# Fitting a helical minibinder to an archaeal exosome protein

A valine in a loop, flanked by small and polar residues, marks this binding site on an archaeal exosome protein. Nearby lie a histidine on another loop and a helical surface that mixes leucines with acidic side chains.

Target sequence: MGVHHVTWVCHGSAVSNLDIISDAMRWLSCDSGEIEISKITSHHGSDQFILKVKMGKSKKSIQSLVRLGEENLRYLIETIEDKLTEKNELHLRINLESLLAQNVTLSNTAGTPVVKGVIKFQVYPNQSARTVASEVLQSCLTDV

Starting binder, 71 residues: NRELVRRARAAIGVALIRVEQAHSTVLEMRDEARGGDGEKERMAERMLERFEAIARRLNELDEQVLEWGAQ

The predicted pose of the binder on its target:
Amino acid sequence: MGVHHVTWVCHGSAVSNLDIISDAMRWLSCDSGEIEISKITSHHGSDQFILKVKMGKSKKSIQSLVRLGEENLRYLIETIEDKLTEKNELHLRINLESLLAQNVTLSNTAGTPVVKGVIKFQVYPNQSARTVASEVLQSCLTDV
Amino acid sequence: NRELVRRARAAIGVALIRVEQAHSTVLEMRDEARGGDGEKERMAERMLERFEAIARRLNELDEQVLEWGAQ
């Protein structure tokens, strides 16, 4: 309930295996949505791909967030005040290499291949965004 | 078994990520070499072709892993 949607995005190139990446994103999203693949041309003239899945419902969003695992969820809860944006979003990056093996490792390293995530919280005017975000993340810890 | 297929596909996927990183760097090397006498640019283009061939072989192996698992 306090989550509006979760979005996962990954970039690929002309030499990427989009099926392997898509399968990793399906695992991460618990098959909660369709993987949308868009093609663009890079500044160097090569094909680039954007893979996206969005869970637009709270229940599906929570199911996907449980995949982050206990250690990552506790870390996000501990640091939520510093990470939560003015738009009530939490942005995160998941190491792609680890994700292919179904291991979720949060990444801060620029340039490393990642799956980018955005968690949009549903915060009503009488609520604290920090409290809503913390409660959503806490609820993911109880869904084993 | 499905776990072995998953492990093999994950390993192939990791190899492809590393090939992609190398390929992307060589694209930058090619662009840096433009404007010279052409030798470095042609060398970079040959390297791109070789990395692309490696990626095709890895994709073929991924298909074989899936085929094995479907039997």
């Amino acid at each position: 309930m306090g989550v509006h949607h979760v979005t996962w995005v990954c970039h690929g190139s002309a030499v990427s295996n989009l099926d392997i990446i898509s399968d990793a994103m399906r695992w991460l999203s618990c098959d909660s949505g369709e993987i949308e693949i868009s093609k663009i041309t890079s500044h160097h003239g090569s094909d680039q791909f954007i893979l996206k899945v969005k869970m637009g419902k709270s229940k599906k969003s929570i199911q996907s967030l449980v995949r982050l695992g206990e250690e990552n969820l506790r870390y996000l809860i501990e640091t939520i005040e510093d990470k939560l944006t003015e738009k009530n979003e939490l942005h995160l990056r998941i190491n792609l290499e680890s994700l292919l093996a179904q291991n979720v490792t949060l990444s801060n390293t620029a340039g490393t291949p990642v799956v980018k995530g955005v968690i949009k919280f549903q915060v009503y005017p009488n609520q604290s965004a920090r409290t809503v975000a913390s409660e959503v993340l806490q609820s993911c810890l109880t869904d084993v | 078994n499905r776990e072995l297929v998953r492990r093999a596909r994950a390993a192939i996927g990791v190899a492809l990520i590393r090939v992609e990183q190398a390929h992307s760097t060589v694209l930058e090397m090619r662009d840096e070499a433009r404007g010279g006498d052409g030798e470095k640019e042609r060398m970079a283009e040959r390297m791109l072709e070789r990395f692309e061939a490696i990626a095709r072989r890895l994709n073929e192996l991924d298909e074989q892993v899936l085929e094995w698992g479907a039997q």

All structures and outcomes here are computational predictions, and none has been checked by experiment.

At the start, the binder's helix 1 crossed the site. Its A10, V14 and I17 lay on the surface formed by target L96, E97, L100, A101 and P113, while R9 and R18 formed salt bridges with target D23 and E97. Binder E20 reached the loop carrying the valine, V15, and D31 reached the histidine, H44. Helix 2 met target V15, N17 and I20. Each candidate was made by replacing binder residues in the current lead, initially this design.

## Helix 1 near target H44

The first candidate carried R30->E. All told, it was predicted to bind the target about as well as the starting design. The arginine, on helix 1, had only grazed target H44, and glutamate found no stable partner. Charge seemed to matter little here, and the replacement was dropped.

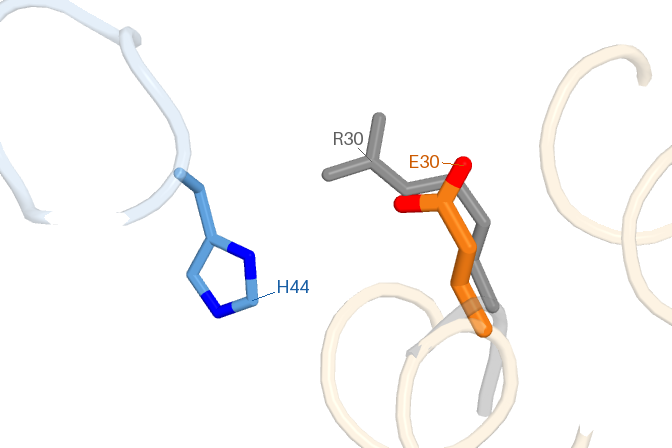
R30->E beside target H44, with the old side chain in gray, the new one in orange and target residues in blue. Throughout, dashed lines are the polar contacts of just the one model drawn; the discussion ignores those that don't recur across predictions.

The R30->L candidate showed essentially unchanged predicted binding. Leucine made no lasting contact with the target either. With basic, acidic and nonpolar side chains faring alike, position 30 appeared to contribute little, and arginine stayed.

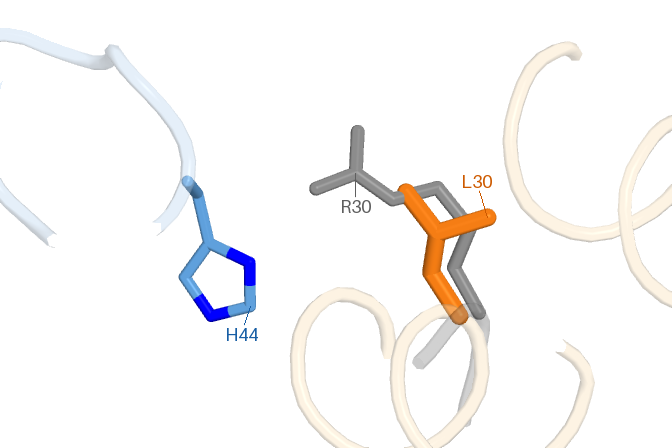
R30->L beside target H44.

In this model, Q21->A with E28->D appeared to leave the binder better at binding. Both lie on helix 1. Alanine gave up the glutamine's contact with target P113, while aspartate formed a hydrogen bond to target H44 that the longer glutamate had not. A shorter arm may have placed the carboxylate better, though the two replacements were never separated. This candidate became the current lead.

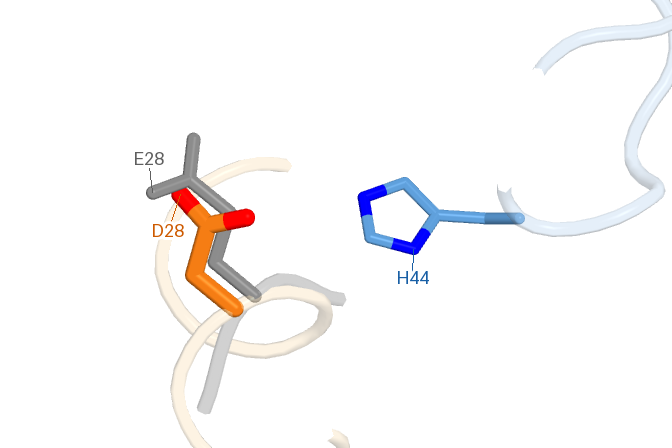
E28->D beside target H44.

## The leucine patch and the V15 loop

Next came I17->L and H23->Y on helix 1, a pair predicted to outperform the current lead. Leucine covered the same target residues as isoleucine: L96, E97, L100 and P113. H23 had no firm contact in the current lead, whereas tyrosine laid its larger ring on target A14 and V15, plausibly burying more nonpolar surface. Binder V19 also met target V15, and R30 hydrogen-bonded to the backbone of target H44. Either replacement could have helped, and both were carried forward.

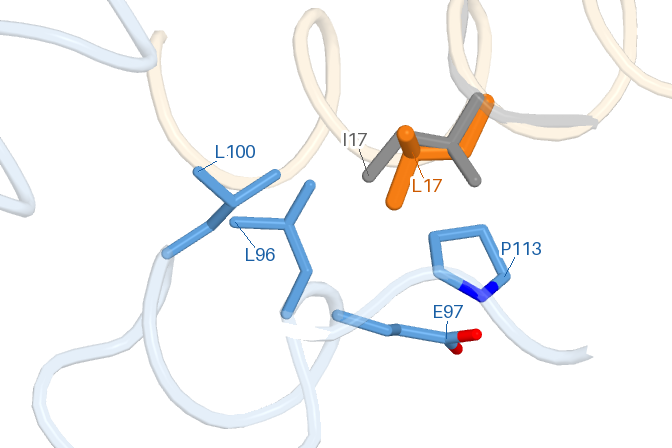
I17->L among target L96, E97, L100 and P113.

With L16->N, modelled binding was likely better than that of the current lead. This helix 1 leucine had rested against polar target N17. Asparagine instead hydrogen-bonded to the backbone of target V15, suggesting that the loop's edge suited a small polar partner. Binder I12 also gained contact with target I20, and D62 a hydrogen bond to target N17. The candidate became the current lead.

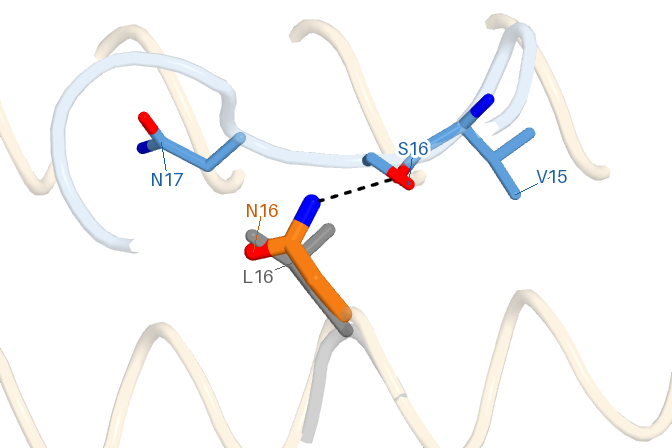
L16->N beside target V15, S16 and N17.

Overall, the S24->L candidate was predicted to bind about the same. Serine had no steady partner at this helix 1 position, and leucine merely brushed target S13. Binder N16 and E20 gained loop contacts, but the recent ones made by I12, V19 and D62 disappeared. Serine was retained.

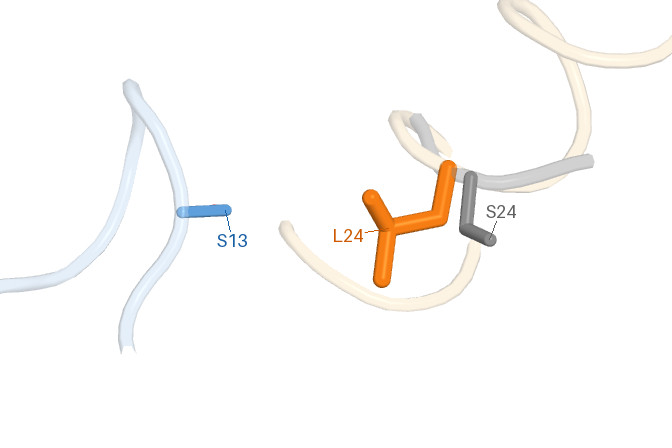
S24->L near target S13.

## Where both helices meet the target

The candidate combining L17->I and D62->Y showed greatly reduced predicted binding. Isoleucine touched the same patch as leucine. On helix 2, tyrosine stayed against target I20 but exchanged the aspartate's hydrogen bond to target N17 for one to D23. Binder E63 came close to like-charged target D19, and binder Y23 lost target A14. The bulky ring may have shifted the binder, but this pair could not establish the cause. Both were discarded.

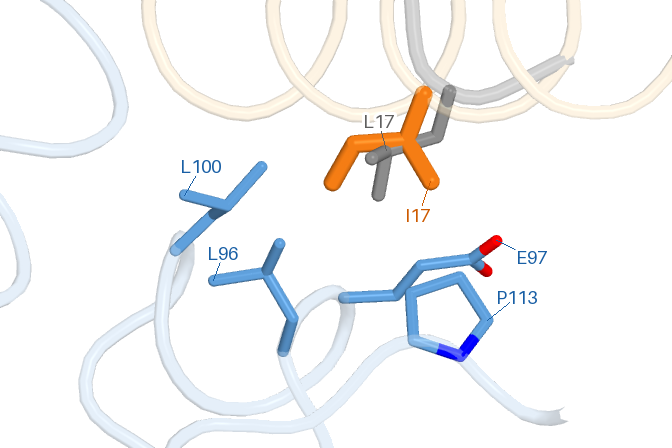
L17->I among target L96, E97, L100 and P113.

L27->T with A55->M appeared to leave the modelled binder far worse at binding. On helix 1, the shorter threonine lost the leucine's packing against target H44. On helix 2, methionine touched target V15 as alanine had, but binder N16 lost its hydrogen bond to that residue's backbone. Uncovering the histidine, crowding the valine, or both could explain the drop. Neither replacement was kept.

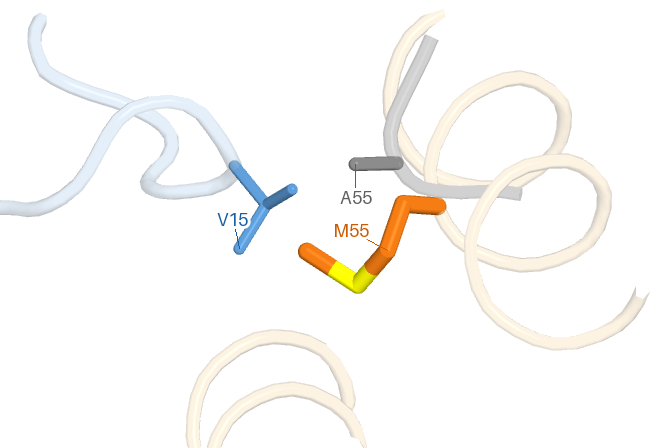
A55->M beside target V15.

N59->S, on helix 2, was predicted to roughly match the current lead. Asparagine had hydrogen-bonded to target N17, which the shorter serine hardly reached. That bond was apparently dispensable, or was offset by small changes such as binder E52 settling on target V15. Asparagine stayed.

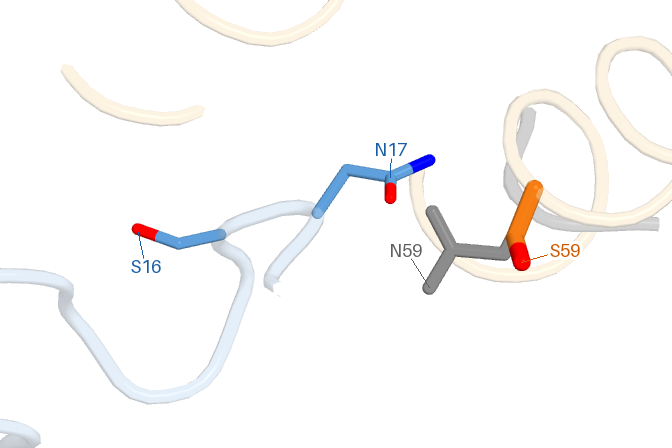
N59->S near target S16 and N17.

## Along helix 1 and the connecting loop

For A22->I, computed binding was likely about equal to that of the current lead. Neither side chain at this helix 1 position engaged the target, so the added nonpolar bulk presumably had nothing to cover. It was not adopted.

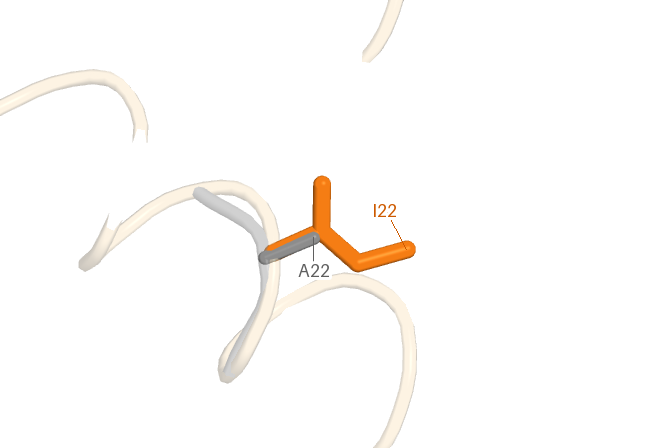
A22->I, with no target residue close enough to draw.

Taken together, R18->K and S24->L on helix 1 made little difference to predicted binding. Lysine preserved the arginine's salt bridge to target E97, suggesting that either positive side chain could serve. Leucine again only skimmed target S13, with similar contact shifts nearby. The current lead stood.

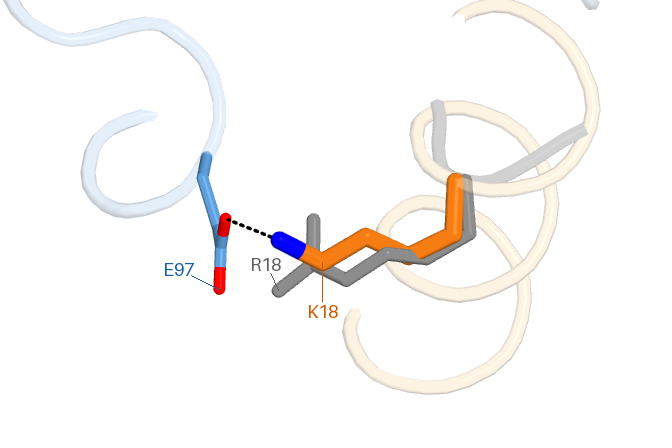
R18->K beside target E97.

The candidate with V26->A and G36->V showed much the same binding in the model. Position 26 on helix 1 and position 36 in the connecting loop held no stable target contact before or after. Binder I12 and V19 again lost their contacts without evident cost, so these were probably marginal. Both replacements were left behind.

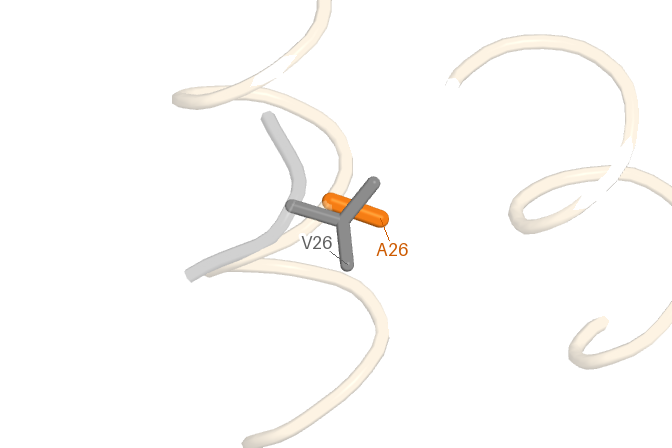
V26->A, with no target residue close enough to draw.

In the prediction, T25->I with G38->P left the binder no better or worse at binding. Neither the helix 1 position nor the loop position engaged the target in either form. Proline can stiffen a loop, but no benefit emerged, and the current lead was kept.

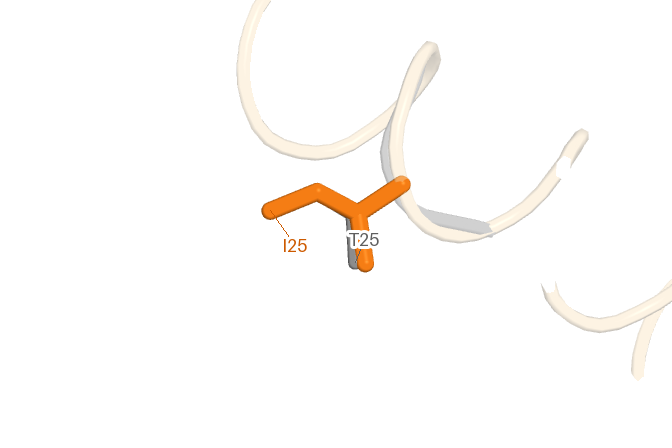
T25->I, with no target residue close enough to draw.

## Around target I20 and E97

A candidate with E52->Y and D62->Y, both on helix 2, was predicted to fall far behind the current lead. Y52 only grazed target A14 and V15, much as glutamate had grazed V15. Y62 lay on target D19 and I20 and again hydrogen-bonded to D23 in place of N17. Tyrosine 62 had now featured in two large declines, making it a suspect, although it was never tried alone. The pair was rejected.

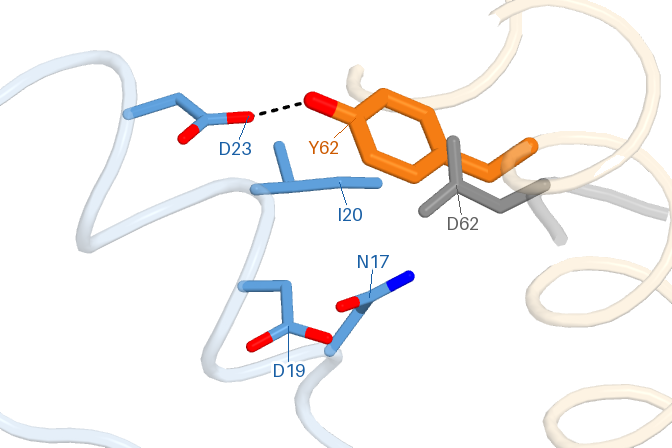
D62->Y among target N17, D19, I20 and D23.

With L17->F on helix 1, predicted binding was likely weaker than that of the current lead. Phenylalanine touched target L96, E97, L100 and P113 just as leucine had, so the contacts did not explain the decline. A rigid ring may have fitted less well. Leucine stayed.

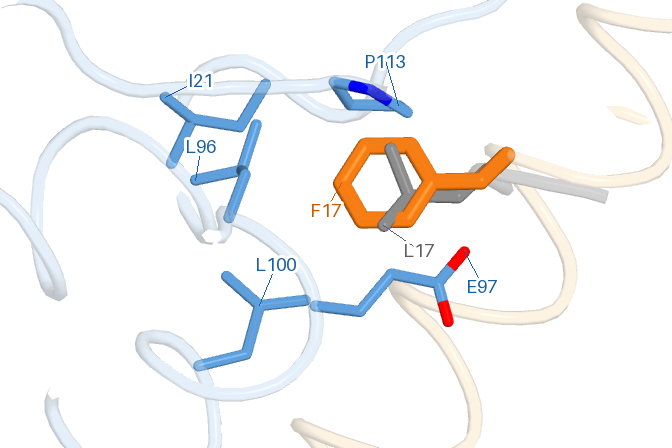
L17->F among target I21, L96, E97, L100 and P113.

On its own, L17->I was predicted to bind the target more weakly. Isoleucine kept target L96, E97 and P113 but lost L100, which it had reached in earlier designs. Since the two side chains are isomers and phenylalanine also fell short, the patch seemed sensitive to shape. This suggested that leucine had contributed to the earlier gain alongside H23->Y, and it was retained.

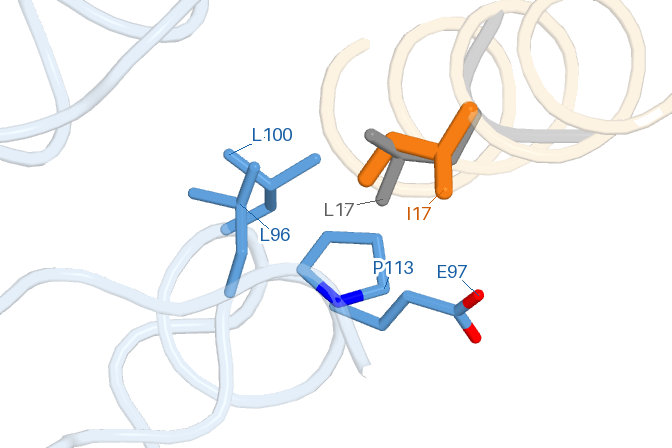
L17->I on its own, among target L96, E97, L100 and P113.

The candidate carrying N16->Y and R18->E on helix 1 showed sharply reduced predicted binding. Tyrosine spread over target V15, S16, N17 and I20 and hydrogen-bonded to N17, but lost the asparagine's bond to the V15 backbone. Glutamate turned the salt bridge with target E97 into a meeting of like charges. Repulsion was a plausible cause, though the tyrosine may have shared in it. Neither was carried forward.

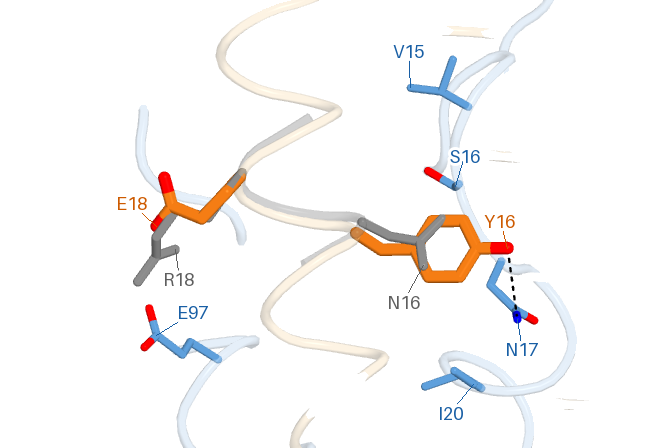
N16->Y and R18->E beside target V15, S16, N17, I20 and E97.

## What the target asks of a binder

The best design was the lead reached with L16->N, which also carried I17->L, Q21->A, H23->Y and E28->D. It was predicted to bind far better than the start, with a confidently modelled interface.

Final sequence: NRELVRRARAAIGVANLRVEAAYSTVLDMRDEARGGDGEKERMAERMLERFEAIARRLNELDEQVLEWGAQ

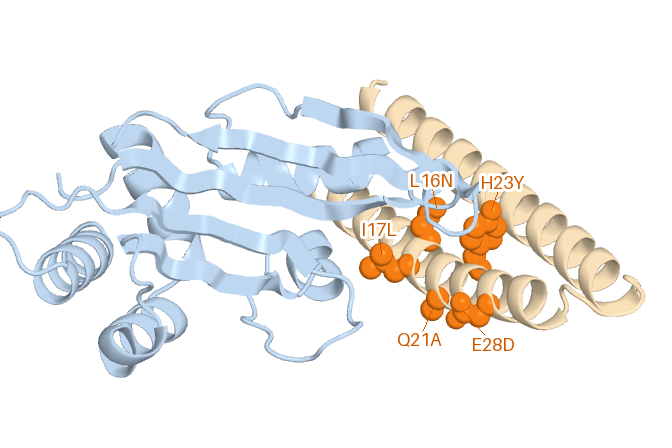
The final complex, with the target in pale blue, the binder in pale orange and side chains that differ from the start as orange spheres.

The predictions favored leucine at binder position 17, over isoleucine or phenylalanine, on the patch around target L96 and L100. At position 16 they favored asparagine over leucine, offering a hydrogen bond to the target V15 backbone. Position 18 appeared to suit a positive charge, arginine or lysine, opposite target E97.

With less certainty, since they were changed only in pairs, the predictions favored Y23 and a small A55 against target V15, L27 and D28 at target H44, and a compact D62 beside target N17 and I20. Binder R9, A10, V14, E20 and D31 also carried the interface but were never varied.

Added bulk away from the target brought no predicted gain. The features to avoid, judging from the pairs that fared worst, were a negative charge facing target E97, a shortened side chain at position 27, and large side chains at positions 16, 55 and 62.